The site considered here, on an ECF-subfamily RNA polymerase sigma-70 factor from Streptacidiphilus jiangxiensis, poses a problem of mixed chemistry. Its helices present aliphatic side chains alongside histidine, arginine and aspartate, so a binder must cover nonpolar surface while accommodating charges of both signs. The starting design is a 94-residue minibinder, and each trial alters the working design, the best found up to that point. All structures and outcomes are computational predictions, untested by experiment.

Target sequence: MNIPLPIAGAPRSPGAGAGRVSGRRARPGPAVERIADLLGRTAQGDAAAFAALYDVLVPDIWLAALAVCHDATTARKATEQVFVELWRAAPLLAAQPDCPVSRLLRLTHRVLRLHAEPPDSE

Starting design: SDEELKEFKKYLKKVKKKLEKKIGEKVELDAEINEDGDYIITLKIGGNEKNIILPKDEDEDLRIESNDDDNDELLLILLKDIFKFIAIIARASQ

A model of the two together, with the target as the first chain:
């Protein structure tokens, strides 16, 4: 399954790596830290980080979209819209580094709601 | 949609067992409808608890409430299952 990435016009950031922040409590596991890092780099216009987010998230988002939309064409559009919105919202998400998975879930839920179709009558 | 919730609760029992085997801790995982008609998944592992609330009102966004520091690890563990729940509830709300 190929879903296009909305990368056109991505800004280039001068490559200031994020400084390491020590002293965080309740340190999240490696997978959550990776998502937060990818979001931060995406917010700086790093298209490779966005593609990595896509690879991590698309299998689950695609299956949810199929269940909500009941046909592959609508599900594809809904999935694409999730990633369009993720690209657009990444600076806001990165500025609020707590709960990156929670914020992704909320965004995904909102997009899928807007594409939901009524079930066919049986 | 009580039938879809009942089926989803059966699914969650299987997820609970897989998760307990994987992490070696007791897991509480269930879904229910509250008095306001909202759908709630509750996940509790040790002292960490997360409630994923899917409002019945289509204009309201999903909420996630935690009893402690925001610990997205629990949500990531259940990512696929939460997306499945979202899809089921979106259908049931119509």
């Amino acid at each position: 399954m190929n879903i296009p990435l909305p990368i056109a016009g991505a800004p280039r950031s001068p490559g200031a790596g994020a400084g390491r922040v020590s002293g965080r409590r309740a340190r999240p596991g490696p997978a959550v830290e990776r998502i937060a890092d990818l979001l931060g780099r995406t917010a700086q216009g790093d298209a490779a980080a966005f593609a990595a987010l896509y690879d991590v998230l698309v299998p689950d988002i695609w299956l949810a979209a199929l269940a909500v939309c009941h046909d592959a064409t609508t599900a594809r559009k809904a999935t694409e819209q999730v990633f369009v919105e993720l690209w657009r919202a990444a600076p806001l998400l990165a500025a609020q580094p707590d709960c990156p998975v929670s914020r992704l879930l909320r965004l995904t839920h909102r997009v899928l709601r807007l594409h939901a179709e009524p079930p066919d009558s049986e | 949609s009580d039938e879809e919730l009942k089926e989803f609760k059966k699914y969650l029992k299987k997820v609970k067992k897989k998760l307990e085997k994987k992490i070696g801790e007791k897991v509480e995982l269930d879904a229910e409808i509250n008095e306001d008609g909202d759908y709630i998944i509750t996940l509790k592992i040790g002292g960490n608890e997360k409630n994923i609330i899917l409002p019945k009102d289509e204009d309201e966004d999903l909420r996630i409430e935690s009893n402690d520091d925001d610990n997205d690890e629990l949500l990531l563990i259940l990512l696929k299952d939460i997306f499945k729940f979202i899809a089921i509830i979106a259908r049931a709300s119509q």

## Trial 1: positions 60 and 74

Changing glutamate 60 to histidine and leucine 74 to proline is predicted to be neutral, and the starting design stays. Either loop residue at 60 only grazes target His109 and Arg113, and position 74, in the binder's second helix, has no lasting contact before or after. Binder Asp59 gains a backbone hydrogen bond to target Arg113, without evident advantage.

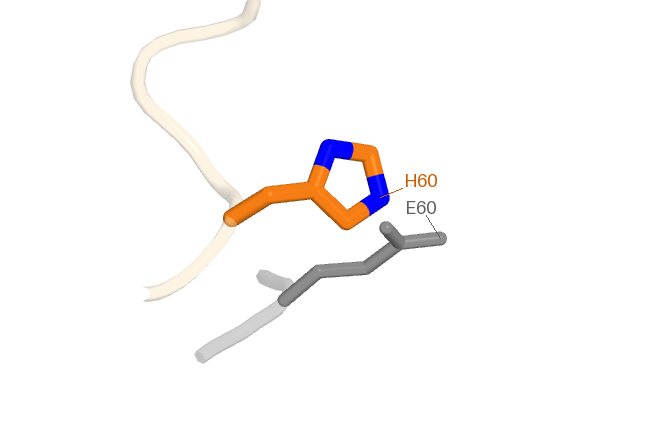
Glutamate 60 to histidine, with no target residue near enough to draw; close-ups show old side chains in gray, new ones in orange and target residues in blue. The close-ups each come from a single predicted structure, whose polar contacts are dashed; the description keeps to bonds found in a majority of the models.

## Trial 2: positions 60 and 91

The pairing of glutamate 60 to isoleucine with arginine 91 to lysine is predicted to be deleterious. Arg91, in the second helix, lies against target His70 and hydrogen-bonds to it. The shorter lysine may fail to reproduce this, but the variant cannot be placed reliably on the target, and either change could be responsible.

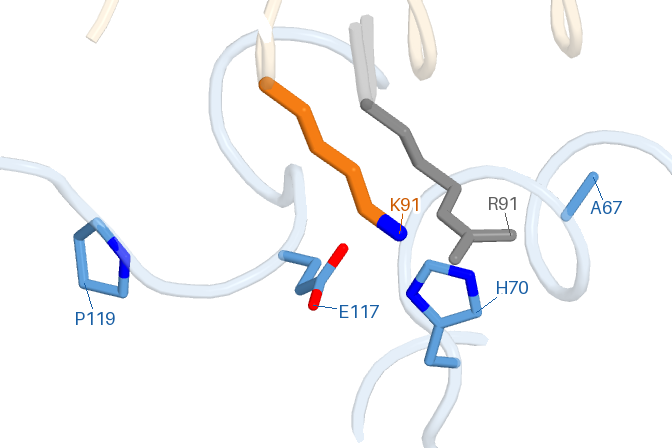
Arginine 91 to lysine, with target Ala67, His70, Glu117 and Pro119.

## Trial 3: positions 61 and 70

Aspartate 61 to alanine, together with aspartate 70 to lysine, gives a deleterious prediction and an uncertain binding mode. Both are loop positions. Lysine should relieve the repulsion between binder Asp70 and target Asp98, but alanine cannot form the salt bridges of Asp61 to target Arg110 and Arg113, plausibly the greater loss.

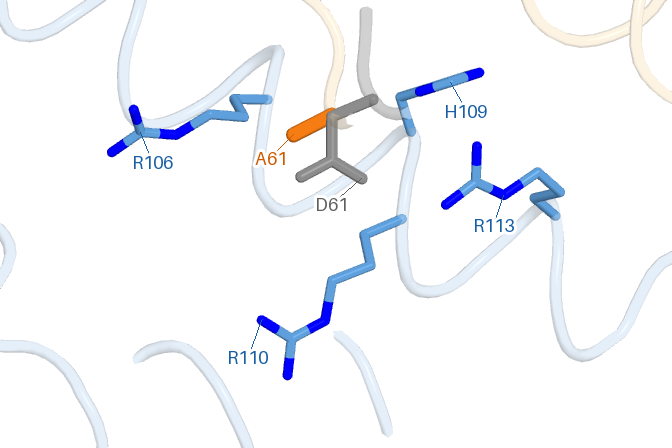
Aspartate 61 to alanine, with target Arg106, His109, Arg110 and Arg113.

## Trial 4: positions 53, 60 and 79

Isoleucine 53 to threonine, glutamate 60 to histidine and leucine 79 to isoleucine are jointly predicted to be deleterious. No dependable pose emerges. Ile53, in the third strand, has no stable target contact, and His60 was tolerated earlier. Suspicion thus falls on Leu79, which meets target Leu105 from the second helix, where a β-branched replacement may fit poorly.

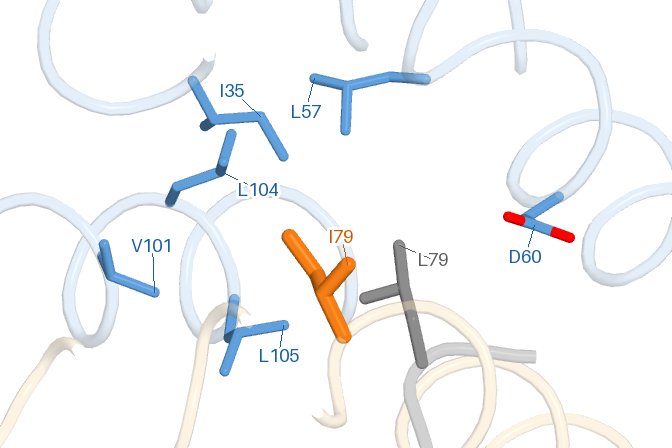
Leucine 79 to isoleucine, with target residues including Asp60, Val101 and Leu105.

## Trial 5: positions 75 and 82

A strongly deleterious effect is predicted for leucine 75 to phenylalanine with isoleucine 82 to tyrosine. On the second helix, Leu75 covers target Val101 and Ser102, while Ile82 rests on target Leu105. Two aromatic rings may be too bulky for this helix-to-helix contact, although the variant's placement is too uncertain to show a clash.

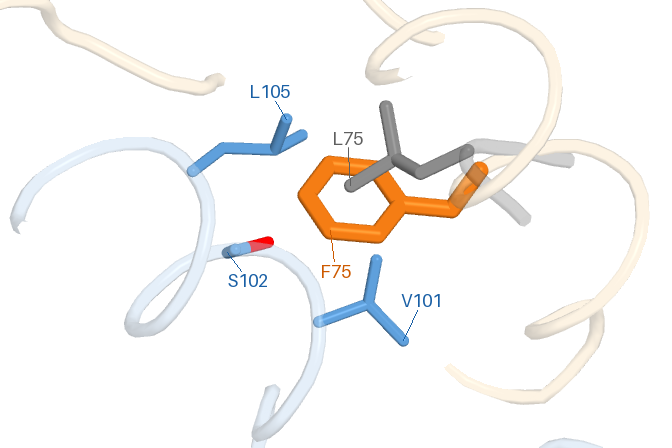
Leucine 75 to phenylalanine, overlaid on the earlier pose, with target Val101, Ser102 and Leu105.

## Trial 6: positions 64, 72 and 90

Combining isoleucine 64 to serine, aspartate 72 to methionine and alanine 90 to tyrosine is predicted to be highly deleterious. Serine removes most of a fourth-strand side chain lying against target Ser102. In the second helix, methionine cannot replace the hydrogen bonds from Asp72 to target Ser102 and the Val101 backbone, and tyrosine adds bulk where Ala90 skims target Val68. Without a credible pose, these effects remain unresolved.

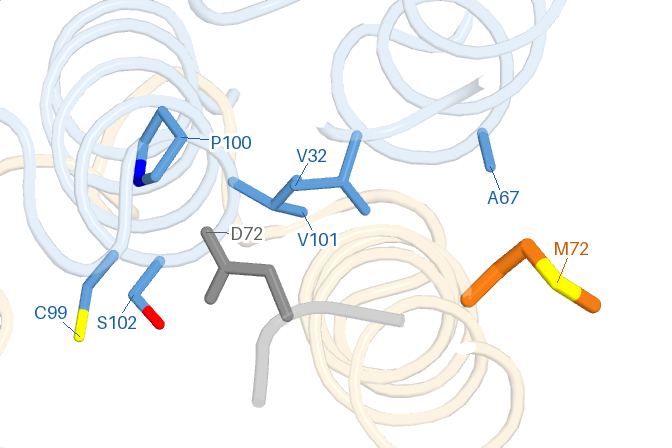
Aspartate 72 to methionine, overlaid on the earlier pose, with target residues including Val32, Cys99, Val101 and Ser102.

## Trial 7: positions 75 and 82

Leucine 75 to isoleucine with isoleucine 82 to tyrosine is predicted to be strongly deleterious, leaving the binding mode undefined. Here position 75 keeps its size beside target Val101 and Ser102. Tyr82, shared with trial 5, may therefore be too large against target Leu105, though position 75 could also require leucine's shape.

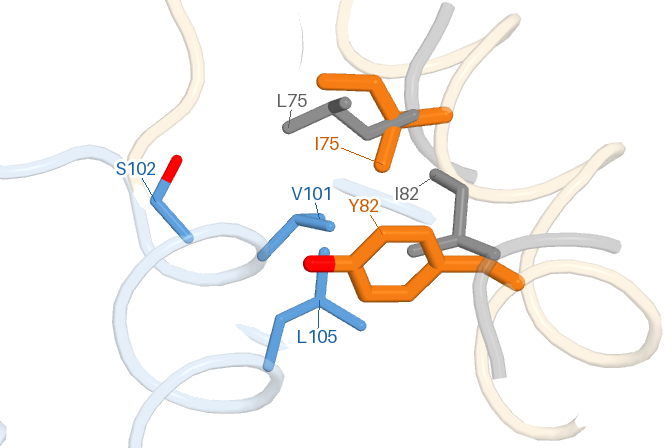
Leucine 75 to isoleucine and isoleucine 82 to tyrosine, with target Val101, Ser102 and Leu105.

## Trial 8: positions 62 and 91

For leucine 62 to isoleucine with arginine 91 to lysine, the prediction is deleterious. Leu62, in a loop, contacts target His109 and forms a backbone hydrogen bond to it, an arrangement that β-branching might disturb. As in trial 2, lysine also puts the bond to target His70 at risk. The model cannot position this variant confidently, so the cause stays open.

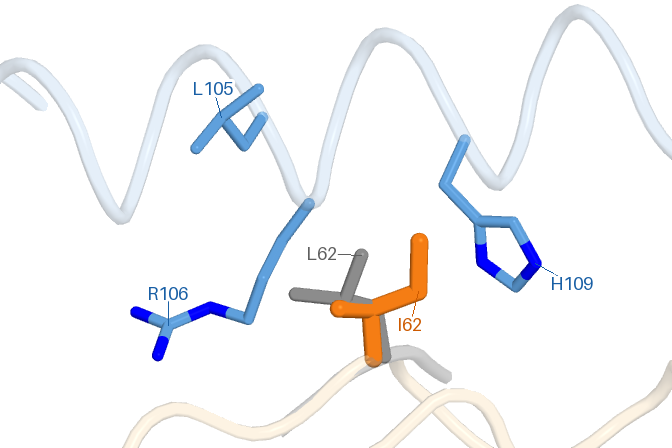
Leucine 62 to isoleucine, overlaid on the earlier pose, with target Leu105, Arg106 and His109.

## Trial 9: positions 59 and 87

Changing aspartate 59 to leucine and alanine 87 to lysine is predicted to be markedly deleterious, with no trustworthy pose. Asp59, in a loop, only brushes target Arg113. Ala87, in the second helix, faces target Ala64, Ala67 and Val68, a nonpolar patch likely to be inhospitable to a long, charged side chain.

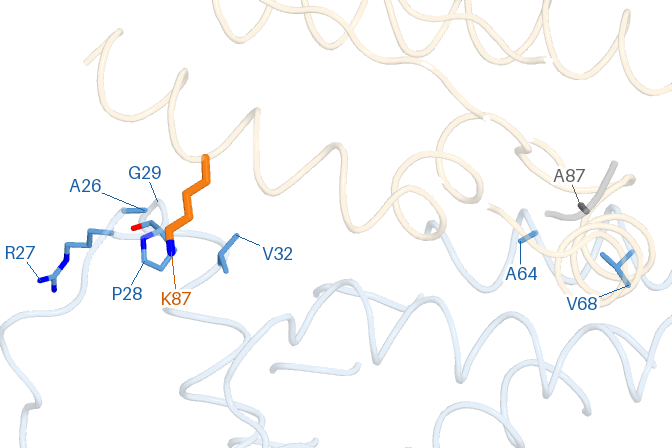
Alanine 87 to lysine, overlaid on the earlier pose, with target residues including Ala64 and Val68.

## Trial 10: positions 60 and 72

Glutamate 60 to histidine with aspartate 72 to glycine is predicted to be beneficial, and this becomes the working design. His60 forms a backbone hydrogen bond to target Arg113, and binder Arg91 gains contact with target Val68. Gly72 gives up the aspartate's hydrogen bonds and only skims target Val32, Cys99 and Val101. Removing a carboxylate from these nonpolar surroundings may outweigh the lost bonds, although glycine is not tested alone.

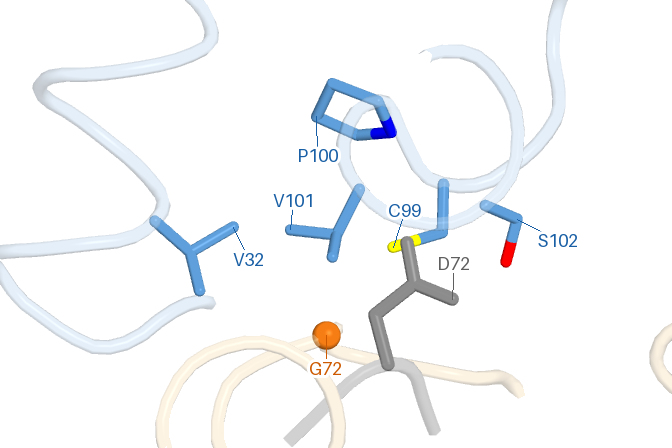
Aspartate 72 to glycine, with target Val32, Cys99, Pro100, Val101 and Ser102.

## Trial 11: positions 62 and 70

A deleterious result is predicted for leucine 62 to methionine with aspartate 70 to glutamine. Leu62 now touches target Leu105 as well as His109; methionine keeps Leu105 but turns to Arg106, losing both the contact and the backbone hydrogen bond with His109. Gln70 loses the aspartate's contact with target Cys99. Either loss could loosen the loops' hold.

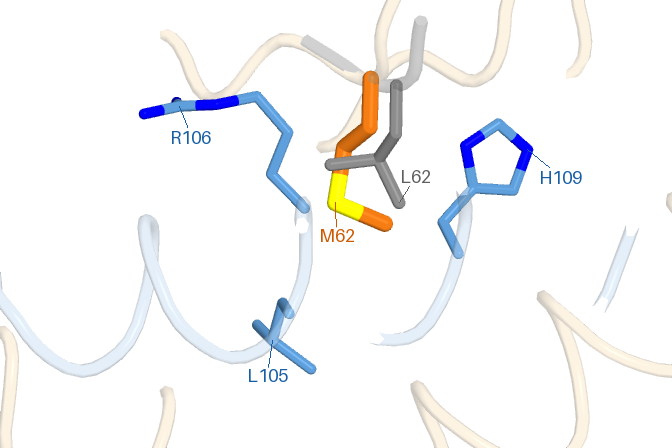
Leucine 62 to methionine, with target Leu105, Arg106 and His109.

## Trial 12: positions 51 and 69

Asparagine 51 to lysine and aspartate 69 to glycine are together predicted to be beneficial, and both are carried forward. Position 51, in the third strand, has no persistent target contact in either form, and loop position 69 grazes target Ala26 in both. The contacts do not explain the gain, which might reflect loop flexibility or reduced negative charge.

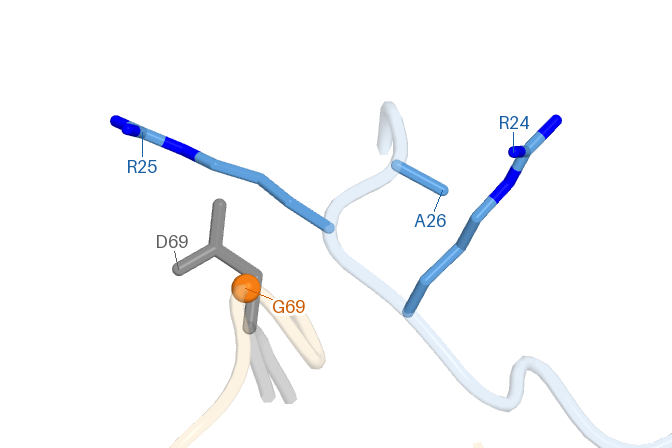
Aspartate 69 to glycine, with target Arg24, Arg25 and Ala26.

## Trial 13: positions 53, 67 and 74

The combination of isoleucine 53 to threonine, asparagine 67 to aspartate and leucine 74 to proline is predicted to be beneficial and enters the working design. None of these positions contacts the target steadily before or after, yet the pose shifts. Binder Ile64 gains target Leu105, and binder Leu79 gains target Asp60 and Ile61. Binder Leu54 leaves target His109, binder Asp61 leaves target Arg106, and binder Glu73 loses its hydrogen bond to the target Gly29 backbone. The effect appears indirect, perhaps involving proline in the second helix's first turn, though Pro74 brought no gain in trial 1.

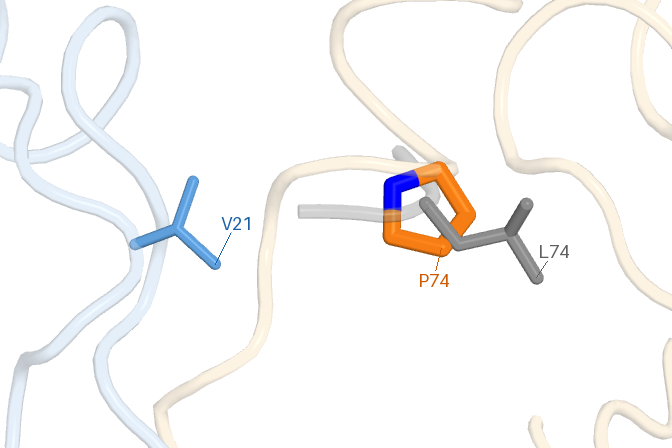
Leucine 74 to proline, with target Val21.

## Trial 14: positions 84 and 87

Lysine 84 to methionine with alanine 87 to valine is predicted to be strongly deleterious, and the placement becomes unreliable. Lys84 only brushes target Ala67, whereas Ala87 now sits against target Ala67 and Val68. Since variants with either lysine or valine at 87 fare badly, space there is probably limited, although both carry another change.

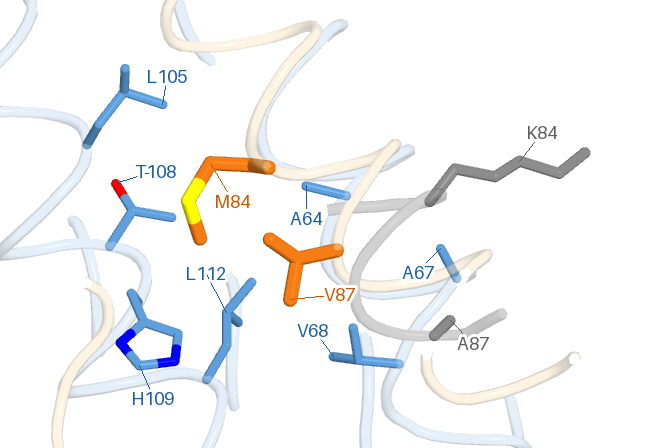
Lysine 84 to methionine and alanine 87 to valine, overlaid on the earlier pose, with target residues including Ala64, Ala67 and Val68.

## Trial 15: positions 71 and 79

The prediction for asparagine 71 to serine with leucine 79 to asparagine is highly deleterious, with no well-defined complex. Asn71, in a loop, has only a glancing contact with target Pro28. Leu79 lies against target Asp60 and Ile61, so the likelier cost is trading that hydrophobic contact for an amide that is hard to bury.

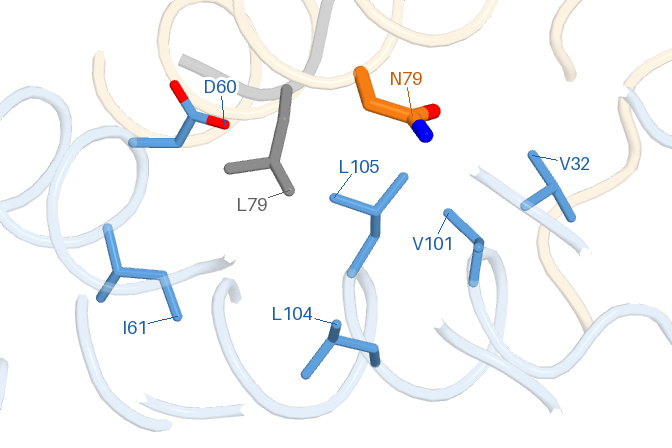
Leucine 79 to asparagine, with target residues including Asp60, Ile61 and Leu105.

## Trial 16: positions 72, 80 and 83

Glycine 72 to glutamine, lysine 80 to leucine and phenylalanine 83 to aspartate are collectively predicted to be severely deleterious. Phe83 spans target Ala64, Leu105, Thr108, His109 and Leu112, and aspartate would put a charge into this largely nonpolar pocket. The other changes restore bulk beside target Val32 and alter the contact of Lys80 with target Leu63. With the pose uncertain, any of them may contribute.

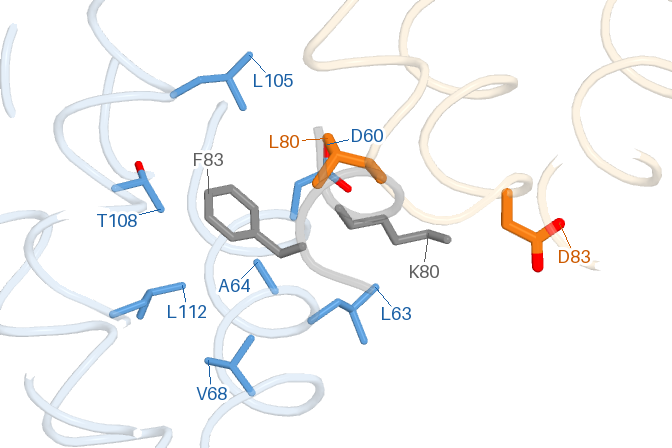
Phenylalanine 83 to aspartate and lysine 80 to leucine, overlaid on the earlier pose, with target residues including Leu63, Ala64, Leu105, Thr108 and Leu112.

## Trial 17: positions 60, 62 and 76

Histidine 60 to glutamate, leucine 62 to isoleucine and leucine 76 to tyrosine give a strongly deleterious prediction. Glu60 preserves the backbone hydrogen bond to target Arg113. Ile62 still touches target Leu105 and His109 but loses the backbone bond to the latter. In the second helix, Tyr76 retains the leucine's contacts with target Ala31, Ile35 and Val101 but loses Val32, suggesting that a flat ring suits this aliphatic cluster less well.

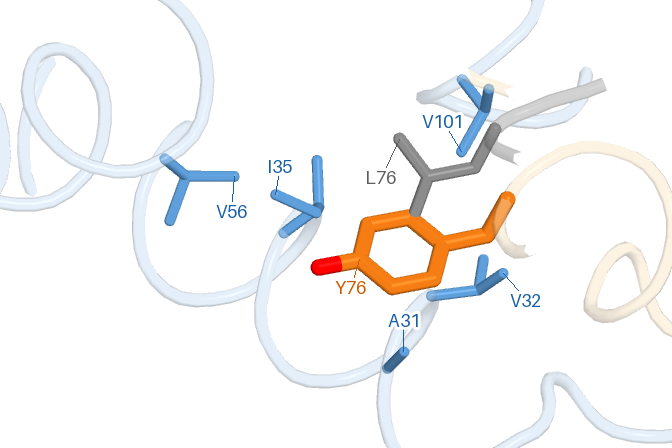
Leucine 76 to tyrosine, with target Ala31, Val32, Ile35, Val56 and Val101.

## Trial 18: positions 62 and 72

Leucine 62 to glutamine with glycine 72 to tyrosine is predicted to be markedly deleterious, and no reliable pose is found. Glutamine puts a polar group where leucine covers target Leu105 and His109. Tyrosine probably crowds target Val32, Cys99 and Val101, consistent with the poor showing of variants carrying methionine or glutamine at 72.

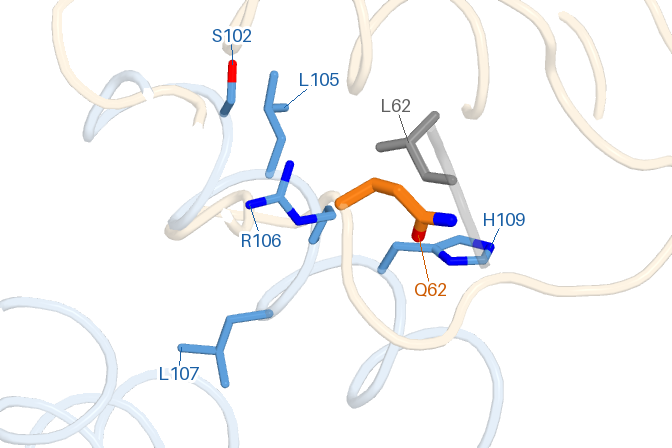
Leucine 62 to glutamine, overlaid on the earlier pose, with target residues including Leu105, Arg106 and His109.

## The resulting design and the demands of the site

The best design is that of trial 13, which carries Lys51, Thr53, His60, Asp67, Gly69, Gly72 and Pro74. It is predicted to be far better than the start, with a confidently modelled interface.

Final design: SDEELKEFKKYLKKVKKKLEKKIGEKVELDAEINEDGDYIITLKIGGNEKKITLPKDEDHDLRIESDDGDNGEPLLILLKDIFKFIAIIARASQ

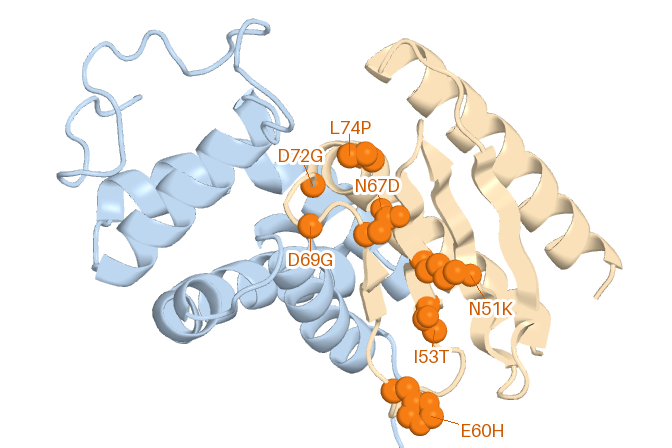
The final complex, with the target in pale blue, the binder in pale orange and side chains that differ from the start as orange spheres.

The predictions favor a binder whose second helix presents a hydrophobic face. Binder Leu75 and Ile82 meet target Leu105, Leu76 fits the cluster around target Val32 and Ile35, Leu79 meets target Ile61, and Phe83 fills the pocket between target Ala64 and Leu112, with Ile64 adding support from the adjoining strand. Small residues are favored at either end of this face: glycine at 72, and alanine at 87 against target Ala67 and Val68.

Beside the helix, the predictions favor leucine at binder position 62, with its backbone hydrogen bond to target His109, and an acidic residue at 61 to pair with target Arg113, which also bonds to the binder backbone at 58 and 60. They disfavor variants that put aromatic rings at 75, 76 or 82, polar residues at 62, 79 or 83, or large side chains at 72 or 87, and even isoleucine for leucine appears risky. Because every trial combines changes, these preferences remain inferences about individual positions.